# Substitutions in a minibinder against a Halobacillus copper-binding protein

The site on this four-helix bundle copper-binding protein from Halobacillus poses a problem of mixed chemistry. Its helices expose leucine, isoleucine, methionine and tyrosine side chains among lysines and acidic residues, so a binder has to cover nonpolar surface while accommodating charges of both signs.

Target sequence: MIGEKDTTLLEKTLLLEECMNAYKYAVETAQKKSLLVEDMAASCAEVCKKAAEECLTLGTMENDKIYLMCLEYVQLCEELEKYQRIEQEDMKKSV

Starting minibinder, 76 residues: LSPRLRMIIIEILIKALRNPNMTPEEAAEAVERAVREHGHGLSERDREIIRRILNILRAGEGPITDEEMEELLDLF

Folding the sequences together gives this model.
């Protein structure tokens, strides 16, 4: 079959979408002021790390844009986790 | 681009890549709607990025190609 598309791009876009959905869930949890937000953000960061790892397994170069975007979502989730840890510490101070 | 507007636009582009029922013009219209709803206070650089996205979408005659998707993602 001539012109059959490479499914690798489609698989990588699904991985990126999973990263975006994971970050969205973590943000929504934070907006609801859930006590689980730190755990959710950490779990979402791990999902994004696994998505980036899967991009490399698909034969992606380290300069691939989708791979780099997955890594950006890892950072965003980790920053959200760090921010929520700081807010919880402030709550403890306001006995 | 704001993280929220960027994420919404990328979601639209992924849907356009995967959904054979979504035309490039429908994708362009969805991007314009997202900009209207979430794009307050856009810089000139942001406006240029959006303009380039719409030009790529409207220049195509069929579903977004792999090459077009890679070009679109490079704008972010």
């Amino acid at each position: 079959m001539i012109g059959e598309k490479d499914t690798t791009l489609l698989e990588k876009t699904l991985l990126l979408e999973e990263c975006m959905n994971a970050y969205k869930y973590a943000v929504e949890t934070a907006q609801k002021k859930s006590l689980l937000v730190e755990d959710m953000a950490a779990s979402c960061a791990e999902v994004c790390k696994k998505a980036a790892e899967e991009c490399l397994t698909l034969g992606t170069m380290e300069n691939d844009k989708i791979y780099l975007m997955c890594l950006e979502y890892v950072q965003l989730c980790e920053e959200l986790e760090k921010y929520q840890r700081i807010e919880q510490e402030d709550m403890k101070k306001s006995v | 681009l704001s993280p929220r507007l960027r994420m919404i636009i990328i979601e639209i582009l992924i849907k356009a890549l995967r959904n054979p029922n979504m035309t490039p013009e429908e994708a362009a219209e969805a991007v314009e709607r997202a900009v209207r709803e979430h794009g307050h206070g856009l810089s000139e650089r942001d406006r240029e990025i959006i303009r380039r996205i719409l030009n790529i979408l409207r220049a195509g005659e069929g579903p977004i190609t792999d090459e077009e998707m890679e070009e679109l993602l490079d704008l972010f």

All structures and effects described here come from computation, and none has been measured in the laboratory.

In the starting model, binder helix 1 lays Met7, Ile10, Ile14 and Leu17 against the target, while its Arg6, Glu11 and Arg18 form salt bridges with target Glu72, Lys24 and Glu17, respectively. Binder helix 4 and the C-terminus add contacts with target Leu9, Ile66 and Met69. Each design is made from the current lead and compared with it, beginning with the starting sequence. Substitutions carry forward only when a design becomes the lead.

(1) M69N ranks far worse than the starting design. Binder Met69, in helix 4, rests against target Leu9, and with asparagine there the complex cannot be modelled reliably. A short, polar amide is probably a poor replacement for a flexible nonpolar chain beside a leucine.

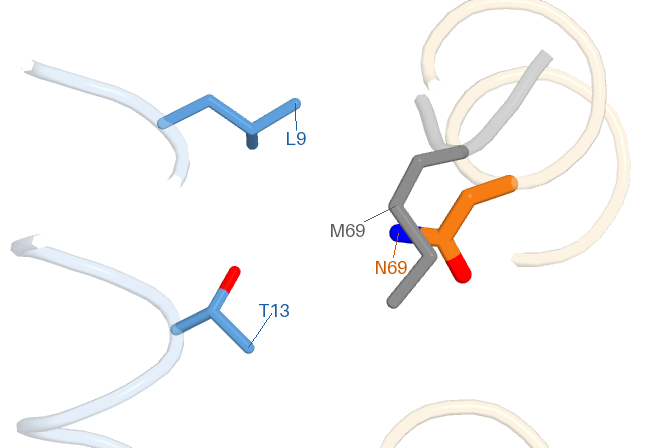
M69N near target Leu9 and Thr13, with the old side chain in gray, the new one in orange and target residues in blue. The close-ups each come from a single predicted structure, whose polar contacts are dashed; the description keeps to bonds found in a majority of the models.

(2) F76L is predicted to be beneficial, and this design becomes the current lead. The binder's terminal phenylalanine lies against target Met69, whereas leucine only grazes that residue and target Lys65. Elsewhere, binder Asp66 gains contact with target Lys5. The lighter terminal contact does not itself explain the gain, though a smaller side chain may let helix 4 settle differently.

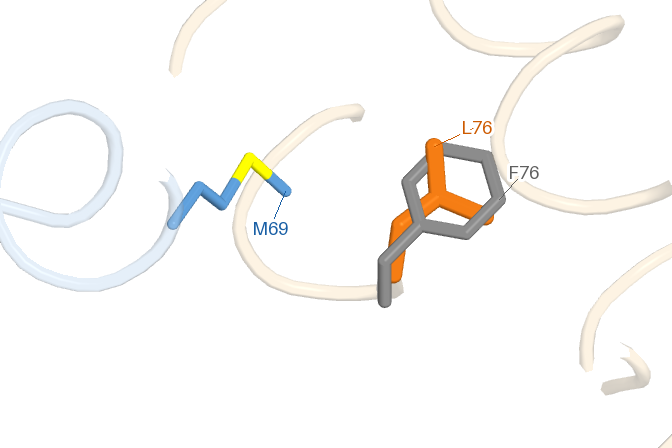
F76L beside target Met69.

(3) E70N+L76K is computed to be highly unfavorable. In the lead, Glu70 of helix 4 has no lasting target contact, and Leu76 lightly touches target Lys65 and Met69. The variant has no dependable binding geometry. Repulsion between the new lysine and target Lys65 is plausible, but the two substitutions are not separated.

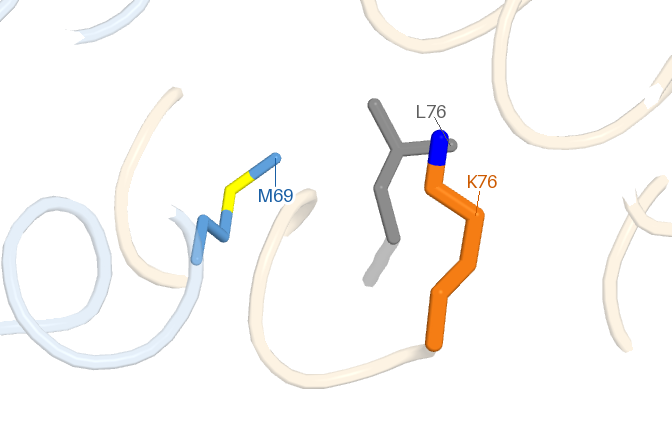
L76K beside target Met69.

(4) M7Q+A30E+D74N is predicted to be neutral, so the lead stands. Binder Met7 contacts target Met20, Lys24 and Tyr73. Glutamine gives up Lys24 but stays against Met20, hydrogen bonding to its backbone and to Tyr73. Binder Glu11 loses target Met20 and its salt bridge to Lys24, while binder Arg18 trades a backbone hydrogen bond with target Leu10 for a salt bridge to Glu17. These changes may cancel, and contacts at binder positions 30 and 74 are unaltered.

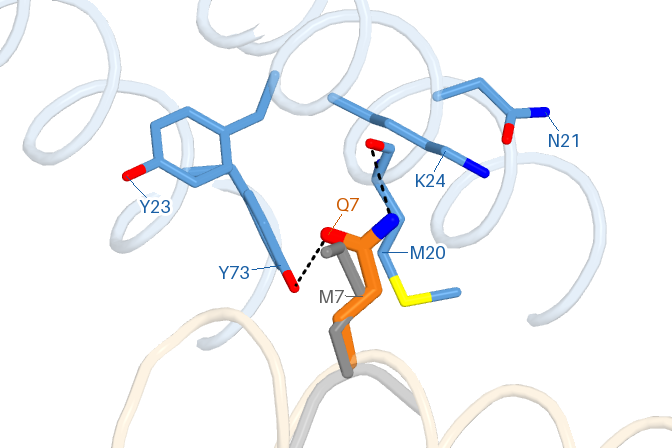
M7Q among target Met20, Asn21, Tyr23, Lys24 and Tyr73.

(5) With R6L+I10P+L73G, the modelled interaction gets much weaker, and the binder can no longer be placed with confidence. In the lead, Arg6 pairs with target Glu72, Ile10 sits against target Leu16, Met20 and Met69, and Leu73 covers target Ile66 and Met69. Besides removing these side chains, the design puts proline in helix 1 and glycine in helix 4, both of which tend to destabilize helices. Any of these changes could contribute.

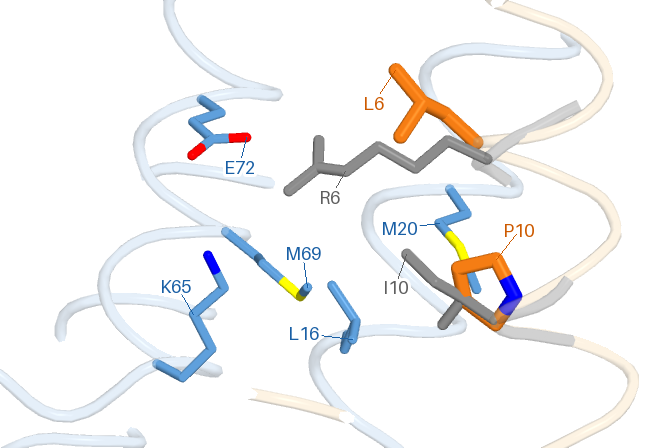
R6L and I10P, overlaid on the earlier design's pose, with target Leu16, Met20, Lys65, Met69 and Glu72.

(6) M7Q+P24T ranks about level with the current lead and is not kept. Binder Gln7 again loses target Lys24, but it both contacts and hydrogen bonds to target Met20 and Tyr73. Binder Arg18 gains a salt bridge to target Glu17, and position 24 in binder helix 2 stays out of the interface. The new polar contacts may offset the lost packing.

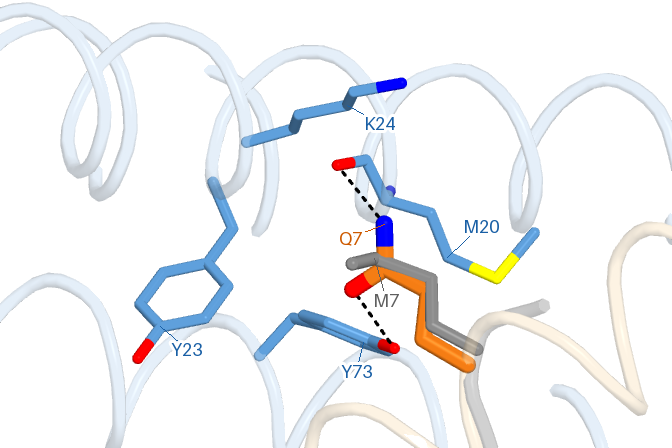
M7Q with target Met20, Tyr23, Lys24 and Tyr73.

(7) L17V+D66E+L76W is expected to hurt. Valine at binder position 17 keeps target Leu9 but exchanges Leu10 for Thr13. In helix 4, binder Glu66 leaves target Lys5 and Asp6 and forms a salt bridge with Lys12, although it also approaches the like charge of target Asp64. Binder Trp76 only brushes target Lys65. Lost nonpolar contact may outweigh the new ion pair, but no one substitution can be blamed.

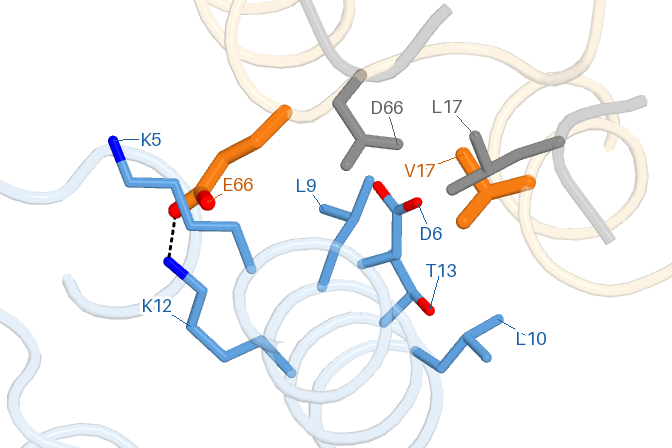
D66E and L17V with target Lys5, Asp6, Leu9, Leu10, Lys12 and Thr13.

(8) I14R+R18L ranks far worse and gives no reliable model of the complex. In the lead's helix 1, Ile14 rests on target Thr13, while Arg18 lies along target Leu14 and hydrogen bonds to the backbone of Leu10. Reversing the nonpolar and charged positions probably pushes a charge into the packed face while removing a hydrogen bond donor from its edge.

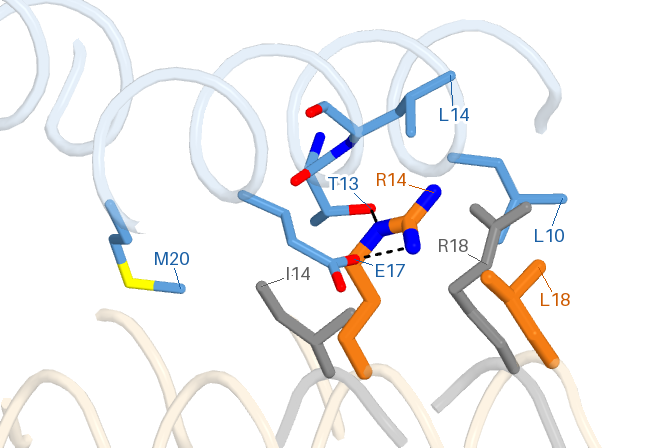
I14R and R18L with target Leu10, Thr13, Leu14, Glu17 and Met20.

(9) P3I+E25K strengthens the modelled interaction, and both substitutions enter the lead. Binder Pro3 makes no persistent contact, but isoleucine reaches target Tyr23 and Leu76, and binder Met7 also gains Tyr23. Position 25 in binder helix 2 remains off the interface. A larger nonpolar contact at the start of helix 1 is the likely explanation, although E25K may contribute.

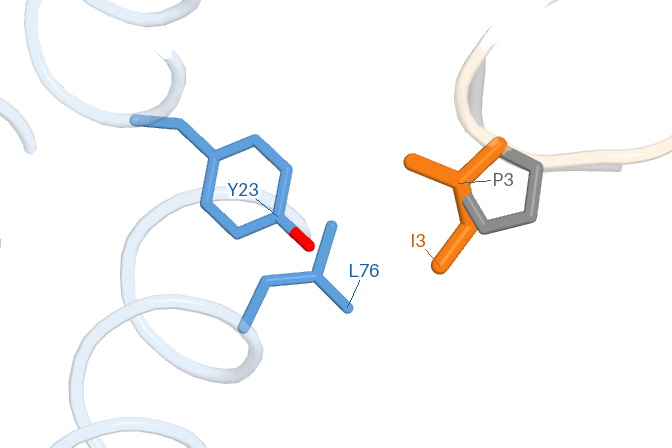
P3I beside target Tyr23 and Leu76.

(10) I3R+D66F is predicted to be strongly deleterious. Binder Arg3 keeps target Leu76 and pairs with Glu79 but loses Tyr23, while binder Phe66 spreads from target Leu9 onto Asp6 and Leu10. Binder Met7 loses target Met20 and Tyr23 and gains Leu76, and binder Ile14 gains target Leu16 and Met20. The added contacts apparently fail to make up for the disturbance around target Tyr23.

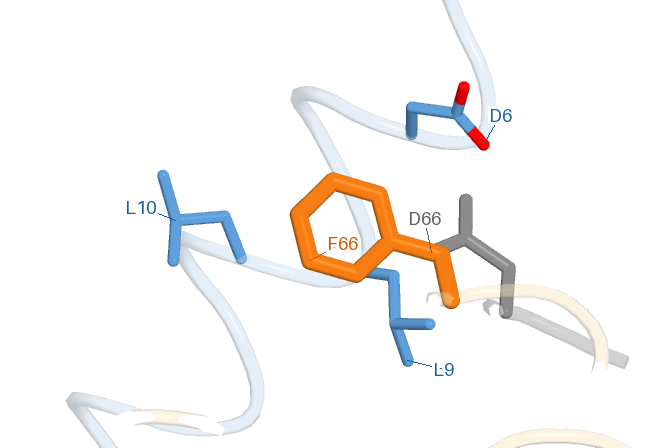
D66F with target Asp6, Leu9 and Leu10.

(11) For E11Y+I14Q, the computed effect is very unfavorable, and the binder's placement becomes uncertain. The lead's Glu11 touches target Met20 and pairs with Lys24, and its Ile14 meets target Thr13. Tyrosine cannot supply that negative charge, and glutamine makes the contact face of helix 1 more polar, so either could be responsible.

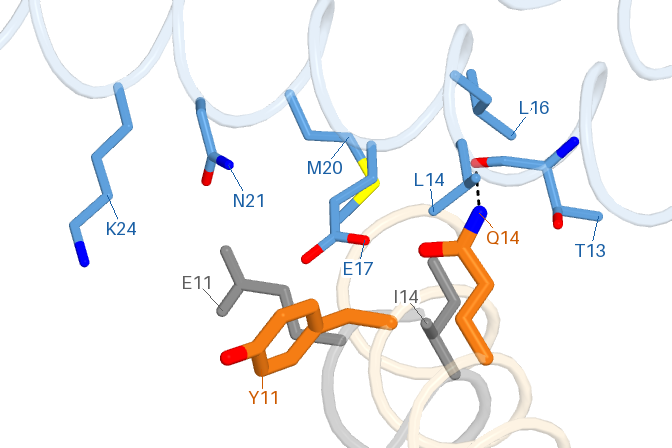
I14Q and E11Y with target Thr13, Leu14, Leu16, Glu17, Met20, Asn21 and Lys24.

(12) E11R+L76E weakens the modelled interaction. Binder Arg11 gives up target Met20 and the Lys24 salt bridge, instead pairing with Glu17 and hydrogen bonding to Asn21. Binder Met7 also loses target Lys24, and binder Glu76 lacks leucine's light contact with target Met69. The new polar partners seem insufficient to replace what is lost at the two sites.

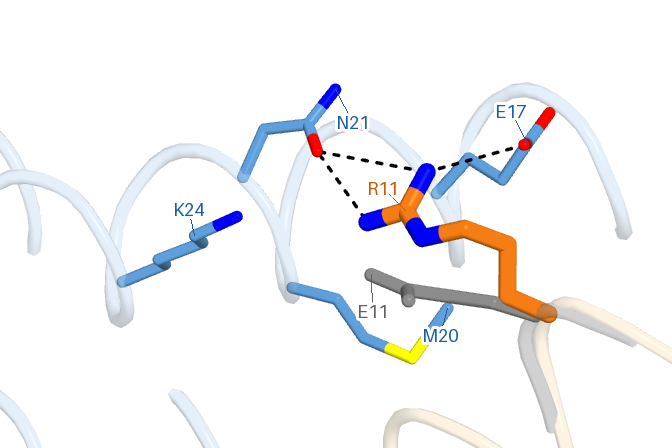
E11R with target Glu17, Met20, Asn21 and Lys24.

(13) R18K+M69W+D74Y is expected to hurt considerably. Binder Lys18 keeps the salt bridge to target Glu17 but loses arginine's hydrogen bond to Thr13 and contact with Leu14. Binder Trp69 retains target Leu9 and hydrogen bonds to Thr13, while binder Tyr74 stays peripheral. Despite small gains elsewhere, binder Met7 and Ile10 both lose target Met20, suggesting that helix 1 shifts, perhaps to accommodate the bulky tryptophan.

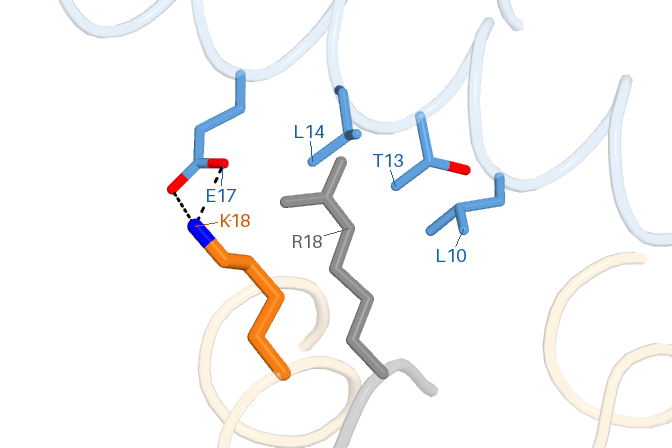
R18K with target Leu10, Thr13, Leu14 and Glu17.

(14) P24T+I64L+D74N is computed to be favorable, and all three substitutions join the lead. Binder positions 24, in helix 2, and 64, in a loop, have no stable target contact before or after, and position 74 still only skims target Lys65. The contacts do not explain the gain. P24T and D74N each appear in an earlier neutral design, but those combinations do not isolate I64L.

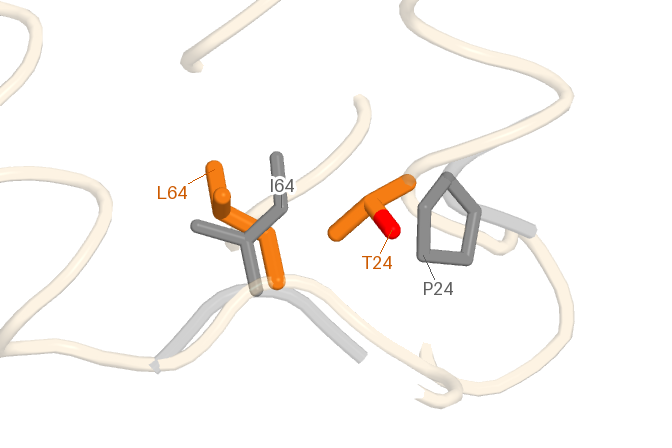
I64L and P24T, with no target residue near enough to be drawn.

(15) L76R ranks far worse than the current lead. The binder's terminal arginine loses the light contact with target Met69 and remains near Lys65, while the distant binder Ile3 loses target Tyr23. A positive charge beside target Lys65 may unsettle the whole binder, which would also fit the lysine in design 3.

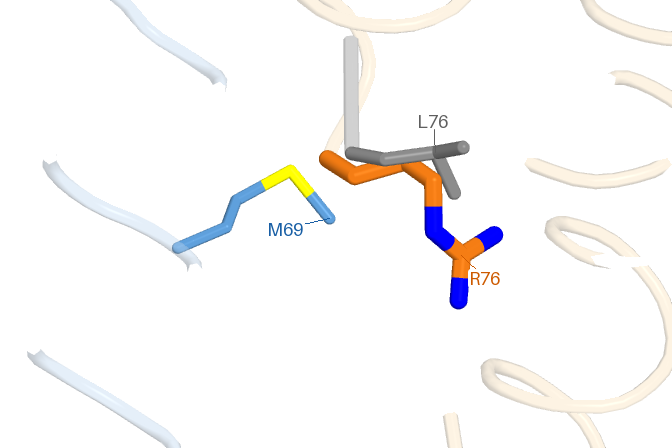
L76R beside target Met69.

(16) I3V+L17F+L75A leaves the modelled interaction essentially unchanged and is not adopted. Binder Val3 preserves the contacts with target Tyr23 and Leu76. Binder Phe17 keeps target Leu9 and Leu10 and adds Thr13 and Lys5, the latter with a backbone hydrogen bond, but binder Arg18 loses target Leu14. Binder position 75 stays off the interface. Positions 3 and 17 thus appear to tolerate some nonpolar alternatives.

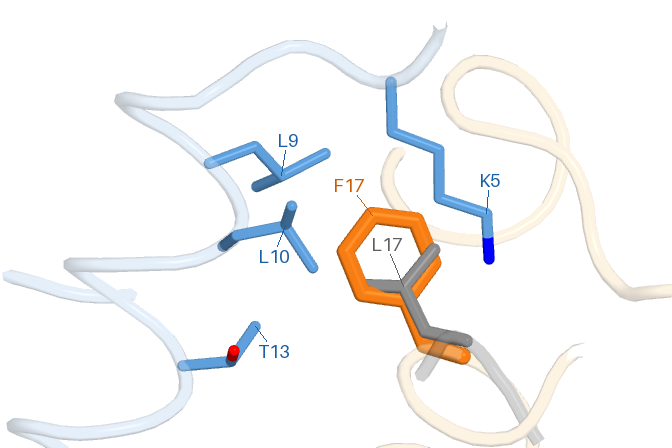
L17F with target Lys5, Leu9, Leu10 and Thr13.

(17) M7Q alone is predicted to be deleterious. In this lead, Met7 spans target Met20, Tyr23, Lys24 and Tyr73. Glutamine retains only Met20 and Tyr73, with a hydrogen bond to the latter. The contrast with designs 4 and 6 may arise because methionine now has the Tyr23 contact to lose, and because glutamine no longer bonds to the Met20 backbone.

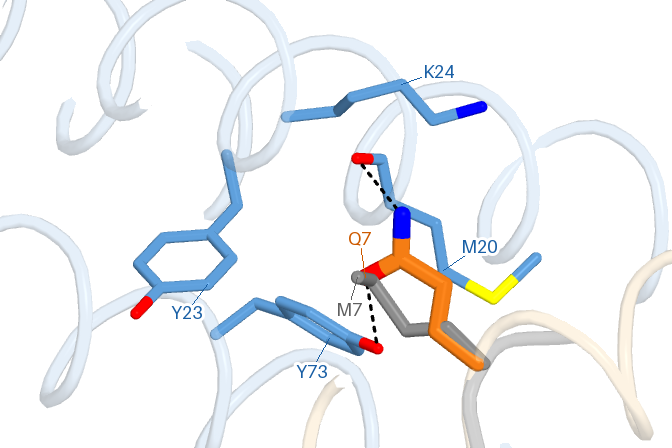
M7Q with target Met20, Tyr23, Lys24 and Tyr73.

(18) I3W+I14T makes the modelled interaction much weaker. Binder Trp3 keeps target Tyr23 but moves from Leu76 to Val27, and binder Thr14 only grazes target Thr13, Leu14 and Glu17. Binder Met7 loses target Tyr23, and the polar links from binder Glu11 to target Lys24 and from binder Arg18 to target Thr13 disappear. Enlarging one side chain while shrinking another may tilt helix 1.

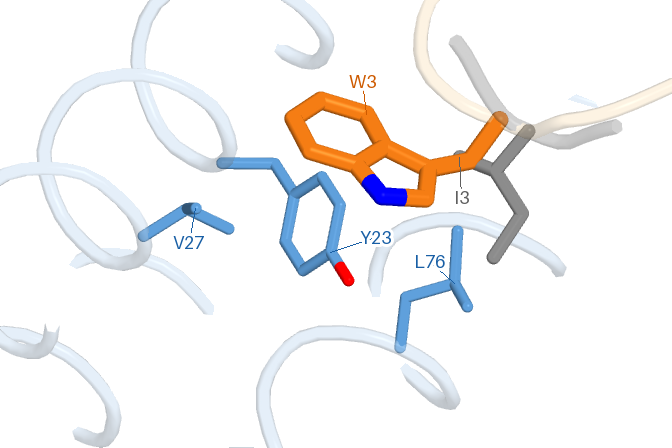
I3W with target Tyr23, Val27 and Leu76.

(19) R18T is computed to be strongly unfavorable. Binder Arg18 hydrogen bonds to target Thr13, lies against Leu14 and pairs with Glu17, whereas threonine scarcely reaches target Leu10 and Leu14. Farther along helix 1, binder Ile3 loses target Tyr23 and binder Met7 loses target Met20 and Lys24. Arginine's length and charged tip probably help to position the entire helix.

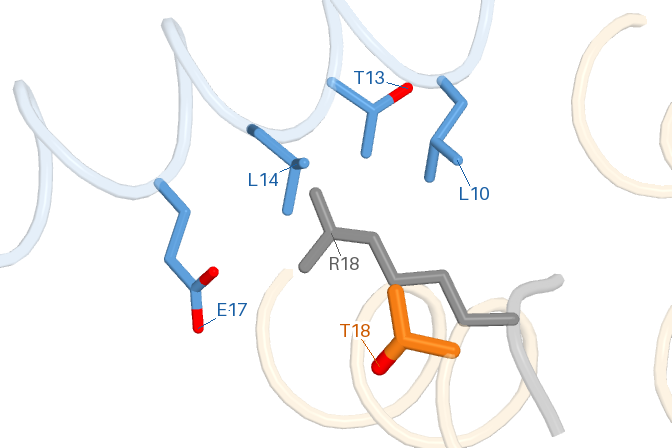
R18T with target Leu10, Thr13, Leu14 and Glu17.

The best design overall is design 14, which carries P3I+P24T+E25K+I64L+D74N+F76L. It ranks far better than the start, and its interface is predicted with confidence.

Final sequence: LSIRLRMIIIEILIKALRNPNMTTKEAAEAVERAVREHGHGLSERDREIIRRILNILRAGEGPLTDEEMEELLNLL

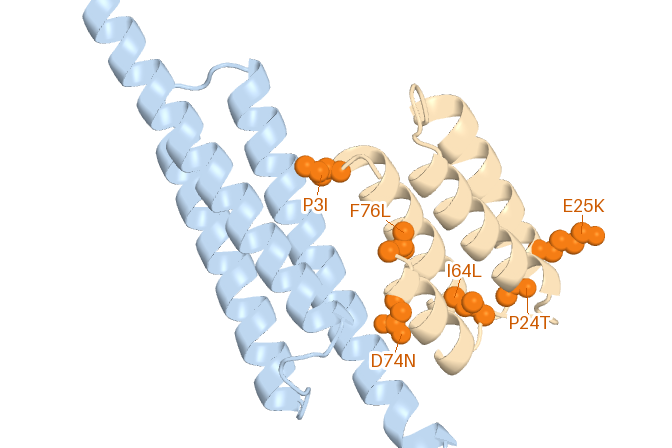
The final complex, with the target in pale blue, the binder in pale orange and side chains that differ from the start as orange spheres.

Against this target, the predictions favor a continuous nonpolar stripe along binder helix 1. It comprises isoleucine or valine at position 3 for target Tyr23 and Leu76, methionine at 7 for target Met20, Tyr23, Lys24 and Tyr73, and isoleucine at 10 for target Leu16, Met20 and Met69. It continues with isoleucine at 14 for target Thr13 and leucine, or possibly phenylalanine, at 17 for target Leu9 and Leu10. Complementary charges flank the stripe, with binder Arg6, Glu11 and Arg18 facing target Glu72, Lys24 and Glu17. Of these three, Arg18 has the most direct support.

In binder helix 4, the favored designs keep Asp66 against target Leu9, Leu73 against target Ile66 and Met69, and methionine at position 69, and they end the chain with leucine. The predictions disfavor a positive charge at binder position 76, short polar residues at 18 or 69, and glutamine at 7 once methionine there reaches target Tyr23. Evidence from combined substitutions also argues against polar residues at binder position 14, arginine or tryptophan at 3, loss of the acid at 11, and helix breakers in the contact face. New contacts generally bring no predicted benefit when they cost helix 1 its hold on target Met20, Tyr23 and Lys24.